The binder covers a patch of β-strands and adjoining loops on a bacterial DUF1579 domain-containing protein, a surface where hydrophobic side chains mix with polar and charged ones. It is a 64-residue minibinder that meets the target mainly through its first and third helices. All structures here are computed, and every gain or loss of binding is a prediction rather than a measurement.

Target sequence, possibly one domain of the protein: MNDPRDLSGVWYGRYFAISWGVPENGFIAHLEEEGGVVTGTITEPDDTGTADIRRAFADGSRSGSALEFTKQYDPTGPLAHSVAYVGTVSDDGTEVTGEWRFSGYHGSFVMNREIFRAEELDEEAAVDEDLVIELDEPQPDR

Starting binder: MTIEELKIDIRLFTRFLKRQLRHDPEKLAIIEEIQREAKRARTKEEHKMVLNEAFRFYYRWRRR

Here is the predicted structure of the unmutated complex.
């Protein structure tokens, strides 16, 4: 609760292959951290098929700004391997940058989150449901 | 993933993108279209397509 680098929350990221310089995928990660142990799920596009989604599981640890985790793809999907991630958490806990490695390949990644807990006392009452409130009533029976 | 999990991720991701792009009305309009598609989506496959569109937009936008 008092550690700004606690990784619990939702992260929005991208990873790239360094040798190519072209982004490979975006992703969303739902992470939990307890006692320096980091776990969670990662969702990303599966560009090998039409419009499918790949899921992976994160398992690793953080000490200070240093983060390490393994991204293990769900073995029931088209990929069954794991990718090693090593990164650095920014001082304010809003950004992680680093590198990934898998079987002779490597690249970089970045992920970001928005932190509103300490600064949201007034904004909690104005939590925007900007799309839901104004758009959600048109079709009860369709 | 369930339809509910997909809908949550679409909502979270598009909300994040709109905040990043709050000063870029052309890109905001693209995100708003994705949100419209999400409201119309009914099947799991349709929700996957919407989420993938958001992912594709994000990594292409930041590609350079």
């Amino acid at each position: 609760m008092n550690d700004p680098r606690d990784l619990s929350g939702v992260w929005y990221g991208r990873y790239f292959a360094i040798s190519w310089g072209v982004p490979e995928n975006g992703f969303i990660a739902h992470l939990e951290e307890e006692g320096g142990v980091v776990t969670g799920t990662i969702t990303e596009p599966d560009d090998t098929g039409t419009a499918d989604i790949r899921r992976a599981f994160a398992d690793g640890s953080r000490s200070g700004s240093a983060l390490e985790f393994t991204k293990q793809y769900d073995p029931t999907g088209p990929l069954a391997h794991s990718v090693a991630y090593v990164g650095t958490v920014s001082d304010d806990g809003t950004e992680v940058t680093g590198e990934w490695r898998f079987s002779g390949y490597h690249g970089s990644f970045v992920m970001n989150r928005e932190i509103f807990r300490a600064e949201e006392l007034d904004e909690e009452a104005a939590v925007d449901e900007d799309l839901v409130i104004e758009l959600d009533e048109p079709q009860p029976d369709r | 993933m369930t339809i509910e999990e997909l809908k949550i991720d679409i909502r979270l991701f598009t909300r994040f993108l709109k905040r990043q792009l709050r000063h870029d009305p052309e890109k905001l309009a693209i995100i708003e279209e994705i949100q419209r598609e999400a409201k119309r989506a009914r099947t799991k496959e349709e929700h996957k397509m919407v989420l993938n569109e958001a992912f594709r937009f994000y990594y292409r936008w930041r590609r350079r």

Each variant carries one substitution in the incumbent, the best design so far, and is compared with it.

The substitution p.Arg63Pro, at the end of helix 3, leaves predicted affinity about the same and is not kept. The arginine only grazes target Arg14, and proline makes no lasting contact. The pose shifts, but there seems to be little to lose here.

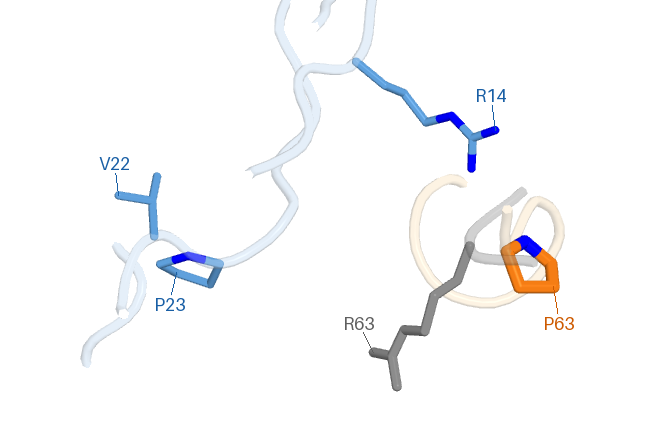
The p.Arg63Pro site, with the old side chain in gray, the new one in orange and target Arg14, Val22 and Pro23 in blue. These views use one predicted model apiece and draw its polar contacts as dashes; the discussion ignores those that don't recur across predictions.

In helix 1, p.Phe13His is predicted to diminish binding sharply. Phenylalanine rests against target Tyr12, whereas the histidine variant cannot be placed reliably on the target. A polar ring may be costly in this hydrophobic spot, though there are no dependable new contacts to confirm it.

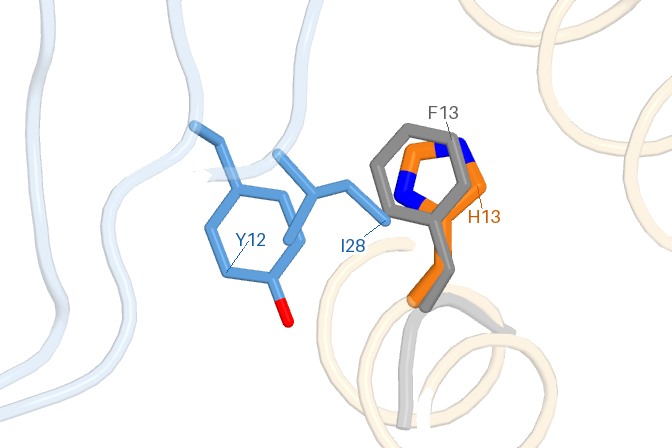
The p.Phe13His site with target Tyr12 and Ile28.

With p.Tyr59Trp in helix 3, the modelled interface is no better or worse. Tyrosine lies against target Asn25, and the larger indole also reaches target Arg14, Phe16 and Glu24. Meanwhile the binder's own Phe16 loses target Asn112. The wider reach brings no net benefit, and the starting design remains the incumbent.

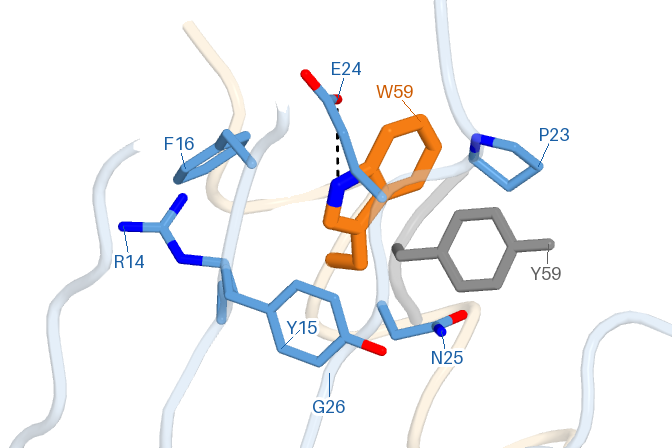
The p.Tyr59Trp site with target Arg14, Phe16, Glu24 and Asn25.

The helix 1 variant p.Phe16Tyr is a better predicted binder and becomes the incumbent. The ring keeps target Tyr12 and Glu114 but leaves Asn112, and its hydroxyl may suit the polar surroundings of the glutamate. Adjustments elsewhere could matter too. Binder Asp9 gains a hydrogen bond to target Thr43, binder Leu12 trades packing against target Tyr12 for a backbone hydrogen bond, and binder Asn52 moves from target Pro45 to Ala51.

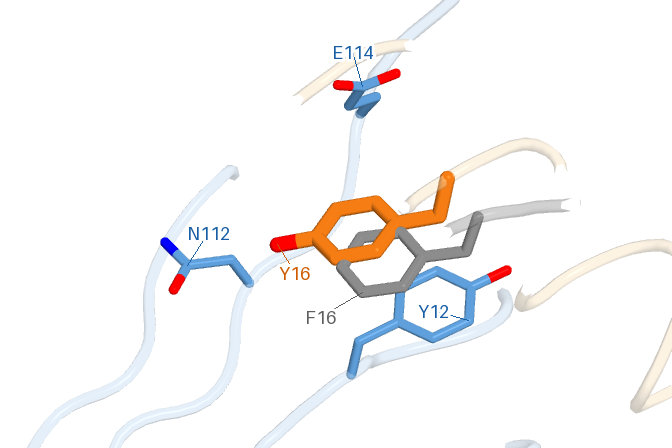
The p.Phe16Tyr site with target Tyr12, Asn112 and Glu114.

Also in helix 1, p.Ile8Met makes little difference to predicted binding and is dropped. Neither side chain engages the target consistently, which probably explains the indifference.

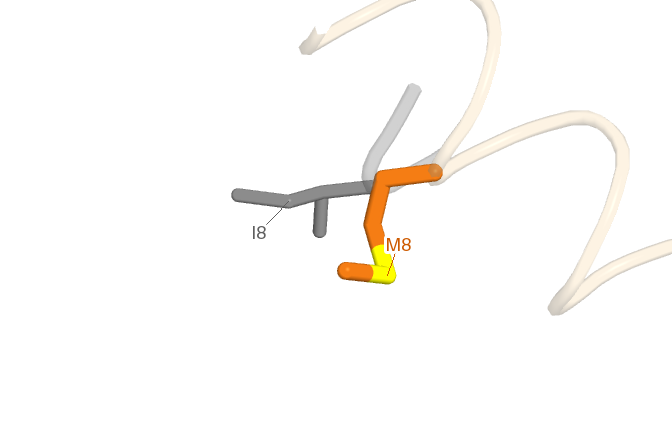
The p.Ile8Met site, with no target residue near enough to draw.

With p.Phe13Leu, predicted affinity increases, and leucine joins Tyr16 in the incumbent. The phenylalanine sits against target Tyr12 and Ile28 in this background, while leucine only brushes them. Binder Tyr58 now reaches target Tyr12, and binder Leu12 packs against it again in place of the backbone hydrogen bond. A smaller residue may let its neighbours settle while keeping the site nonpolar, which histidine would not do.

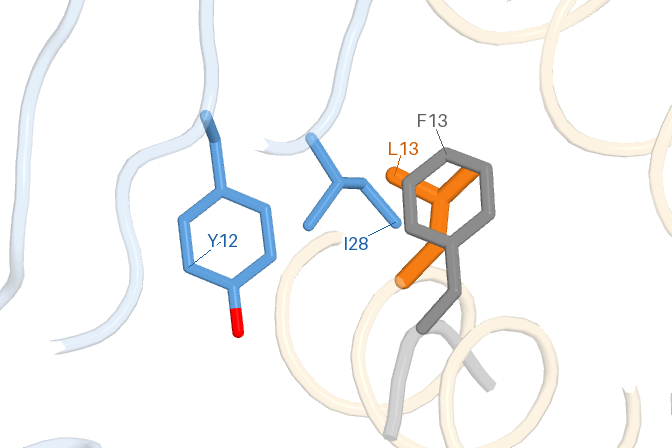
The p.Phe13Leu site with target Tyr12 and Ile28.

In helix 3, p.Phe55Arg gives a far poorer predicted binder and is rejected. Phenylalanine spreads across target Gly26, Phe27, Ile28, Thr43, Glu44, Pro45 and Ile53. Arginine retains only Ile28, and the binder adopts a different pose. A flexible, charged side chain is probably a poor replacement for a flat ring on this largely nonpolar patch.

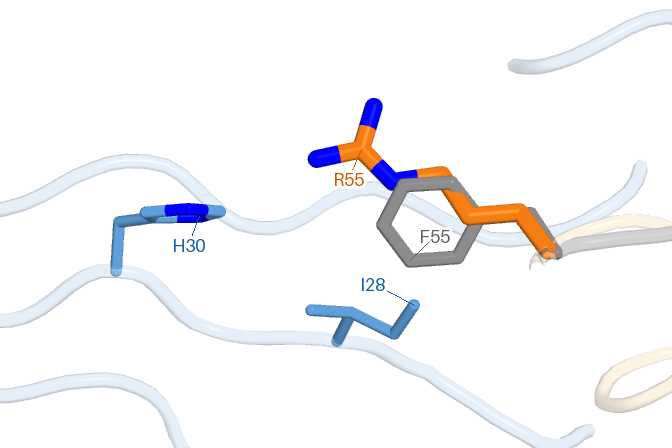
The p.Phe55Arg site with target Ile28 and His30, with the old binder superimposed on the new pose.

At the N-terminus, p.Met1Gln is expected neither to help nor to hurt, so methionine stays. It lies against target Thr43 and Arg55, whereas glutamine leans on target Ile53. The chain end can apparently exchange partners at little cost.

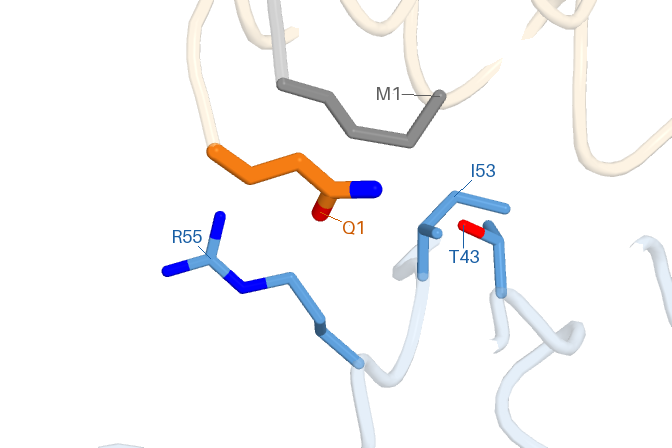
The p.Met1Gln site with target Thr43, Ile53 and Arg55.

With p.Lys48Tyr in helix 3, the modelled interface deteriorates, and lysine is retained. It forms a salt bridge with target Asp52 and rests against Ile53. Tyrosine touches both but has no charge to pair with the aspartate, and binder Asn52 also loses its packing against target Ala51. The missing ion pair is the likeliest cause.

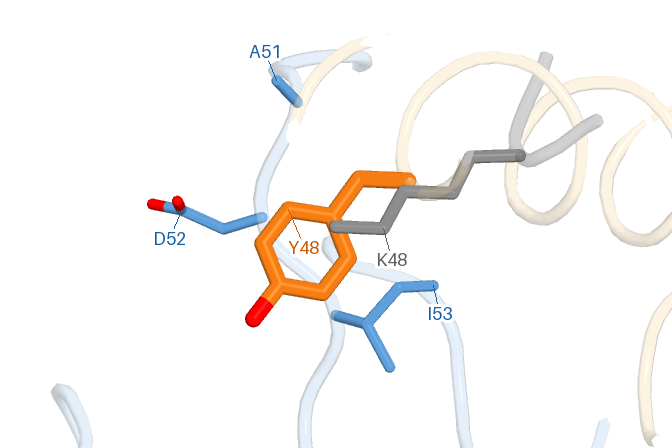
The p.Lys48Tyr site with target Ala51, Asp52 and Ile53.

Near the C-terminus, p.Arg62Leu leaves predicted binding level and is not adopted. The arginine makes only glancing contact with target Arg14, while the leucine variant forms a backbone hydrogen bond to it. Removing a like charge sounds useful, but such a marginal contact may carry little repulsion.

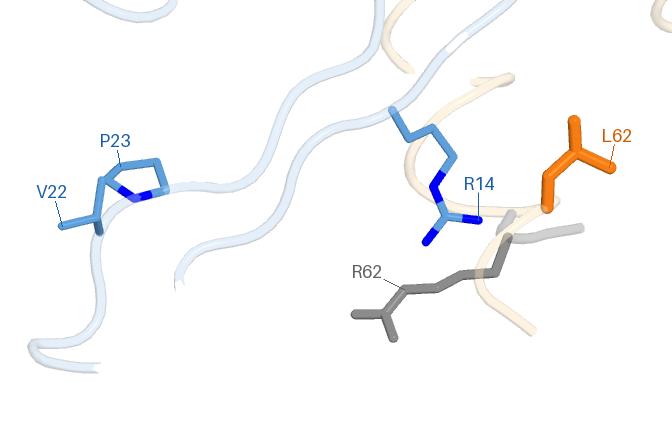
The p.Arg62Leu site with target Arg14, Val22 and Pro23.

The helix 1 variant p.Asp9Asn matches the incumbent in predicted affinity without replacing it. Aspartate rests against target Ile28 and hydrogen-bonds to His30 and Thr43. Asparagine preserves the Ile28 and His30 interactions but merely touches Thr43, and binder Met49 loses target Ala51. The negative charge appears dispensable.

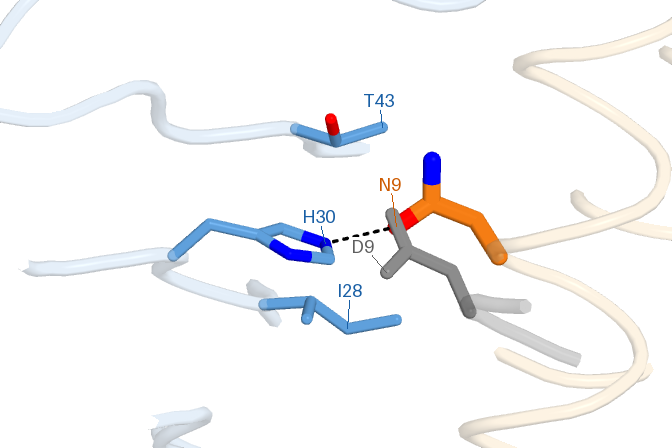
The p.Asp9Asn site with target Ile28, His30 and Thr43.

A helical turn earlier, p.Glu5Gln has little effect on predicted binding and is set aside. The salt bridge to target Arg55 dwindles to a faint contact, suggesting that this ion pair contributes little, perhaps because water competes for both charges.

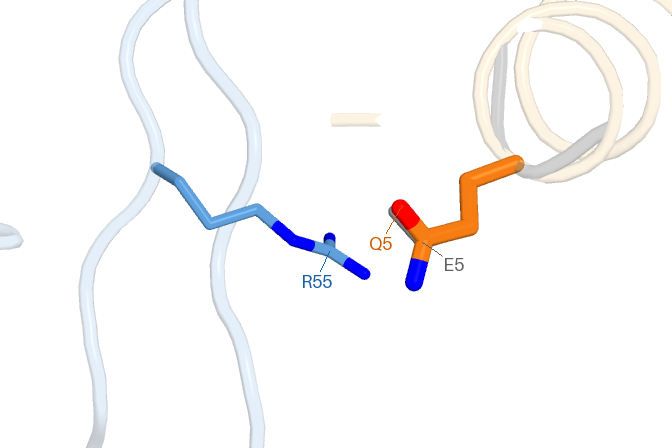
The p.Glu5Gln site with target Arg55, with the old binder superimposed on the new pose.

With p.Met49Ile in helix 3, the modelled interface holds steady and the incumbent stands. Both side chains lie against target Ala51, whose methyl group seems to accept a straight or a branched hydrophobic partner.

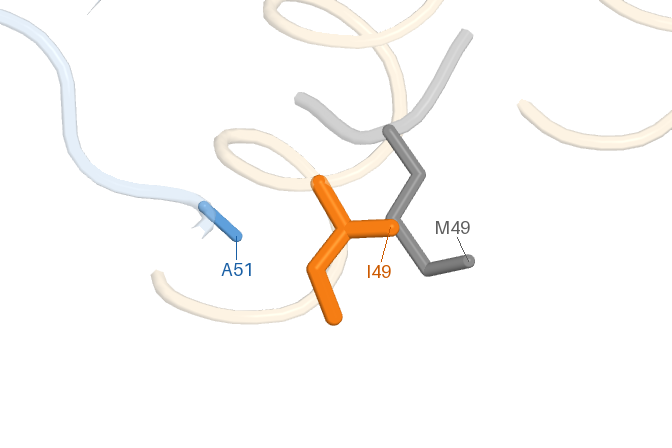
The p.Met49Ile site with target Ala51.

The helix 1 substitution p.Arg15Lys is predicted to be neutral and is not carried forward. Although the arginine pairs with target Asp128 in the starting model, it has no persistent partner in the incumbent, and lysine finds none either.

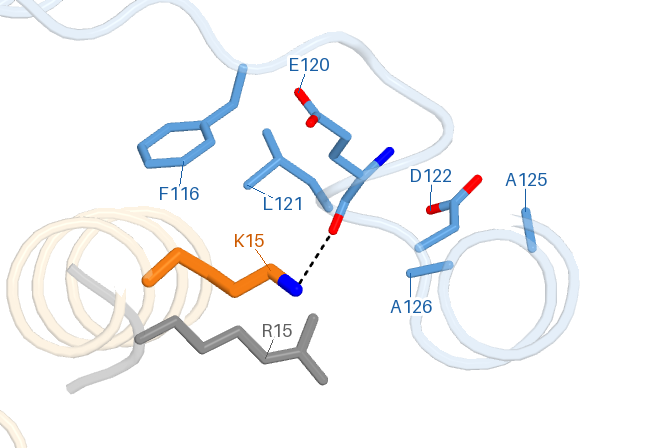
The p.Arg15Lys site with target Phe116, Glu120, Leu121 and Asp122.

In helix 3, p.Tyr59Leu is predicted to boost binding and enters the incumbent. Tyrosine by now touches target Glu24, Asn25 and Gly26. Leucine keeps these and adds Arg14, while binder Tyr58 loses target Gly26. Tryptophan also reaches Arg14 in the earlier background, without benefit, so that contact alone is an unlikely explanation. The compact aliphatic shape may simply fit better.

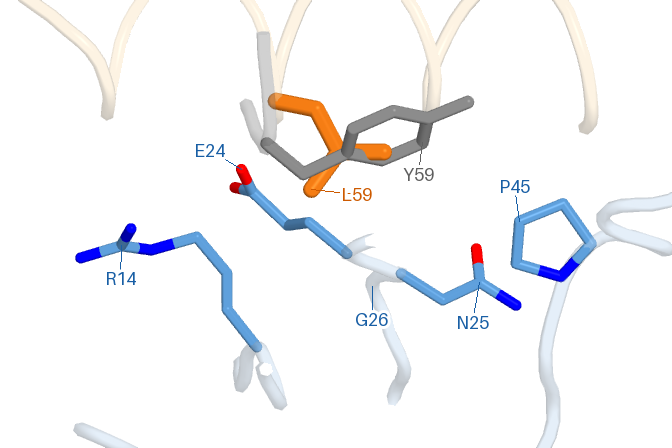
The p.Tyr59Leu site with target Arg14, Glu24, Asn25 and Gly26.

With p.Phe55Trp, predicted affinity decreases steeply, and phenylalanine stays. The indole keeps target Gly26, Phe27, Ile28, Thr43 and Pro45 and adds Glu44 and Ile53. Binder Met1 also gains target Ile53, and binder Lys48 gains target Ala51. However, binder Asn52 loses its hydrogen bond to the backbone of target Asp52, and binder Tyr58 comes off target Arg14. The bulkier ring may disturb the seating of helix 3, although the contacts do not fully explain so large a drop.

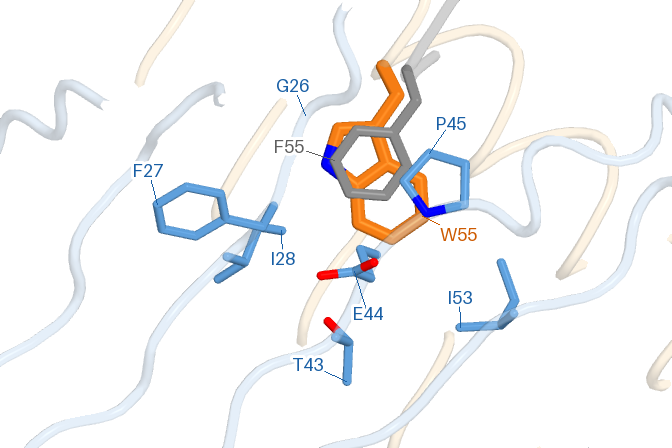
The p.Phe55Trp site with target Gly26, Phe27, Ile28, Thr43, Glu44, Pro45 and Ile53.

Back in helix 1, p.Glu5Asp gives a comparable predicted binder and is not kept. The shorter acid still forms the salt bridge with target Arg55, at a position that also tolerates glutamine.

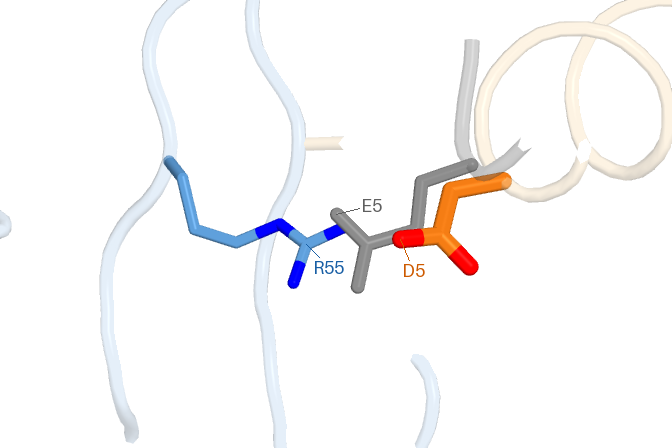
The p.Glu5Asp site with target Arg55.

The best design of the series combines p.Phe16Tyr, p.Phe13Leu and p.Tyr59Leu. It is a far better predicted binder than the start, and its interface is modelled with confidence.

Its sequence: MTIEELKIDIRLLTRYLKRQLRHDPEKLAIIEEIQREAKRARTKEEHKMVLNEAFRFYLRWRRR

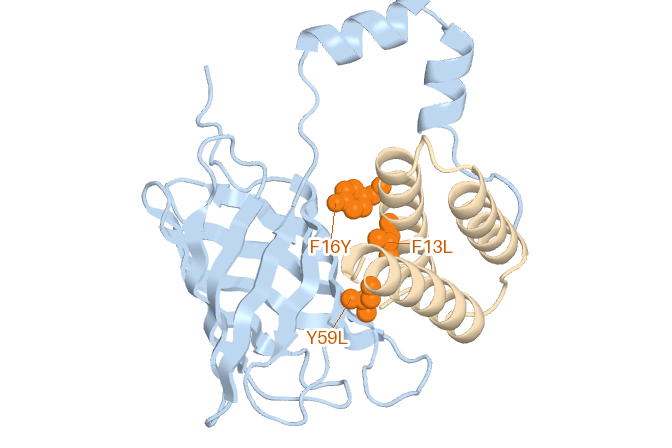
The whole final complex, with the target in pale blue, the binder in pale orange and the side chains that differ from the start as orange spheres.

Against this target, the predictions favor a binder anchored by phenylalanine at position 55, over target Gly26, Phe27, Ile28, Thr43 and Pro45, with lysine at 48 pairing with target Asp52. They prefer leucine at 13, beside target Tyr12, and at 59, beside target Arg14 and Asn25, along with tyrosine at 16 near target Glu114. In the final model, binder Asn52 and Tyr58 hydrogen-bond to the target backbone, binder Leu12 covers target Val10 and Tyr12, and binder Arg19 pairs with target Glu114, although no variant tests these positions.

Binder positions 1, 5, 8, 9, 15, 49, 62 and 63 tolerate the replacements tried, without gain. The changes to avoid are arginine or tryptophan at 55, histidine at 13 and tyrosine in place of the lysine at 48. Overall, the predictions favor well-fitted hydrophobic side chains over larger ones that merely touch more of the target.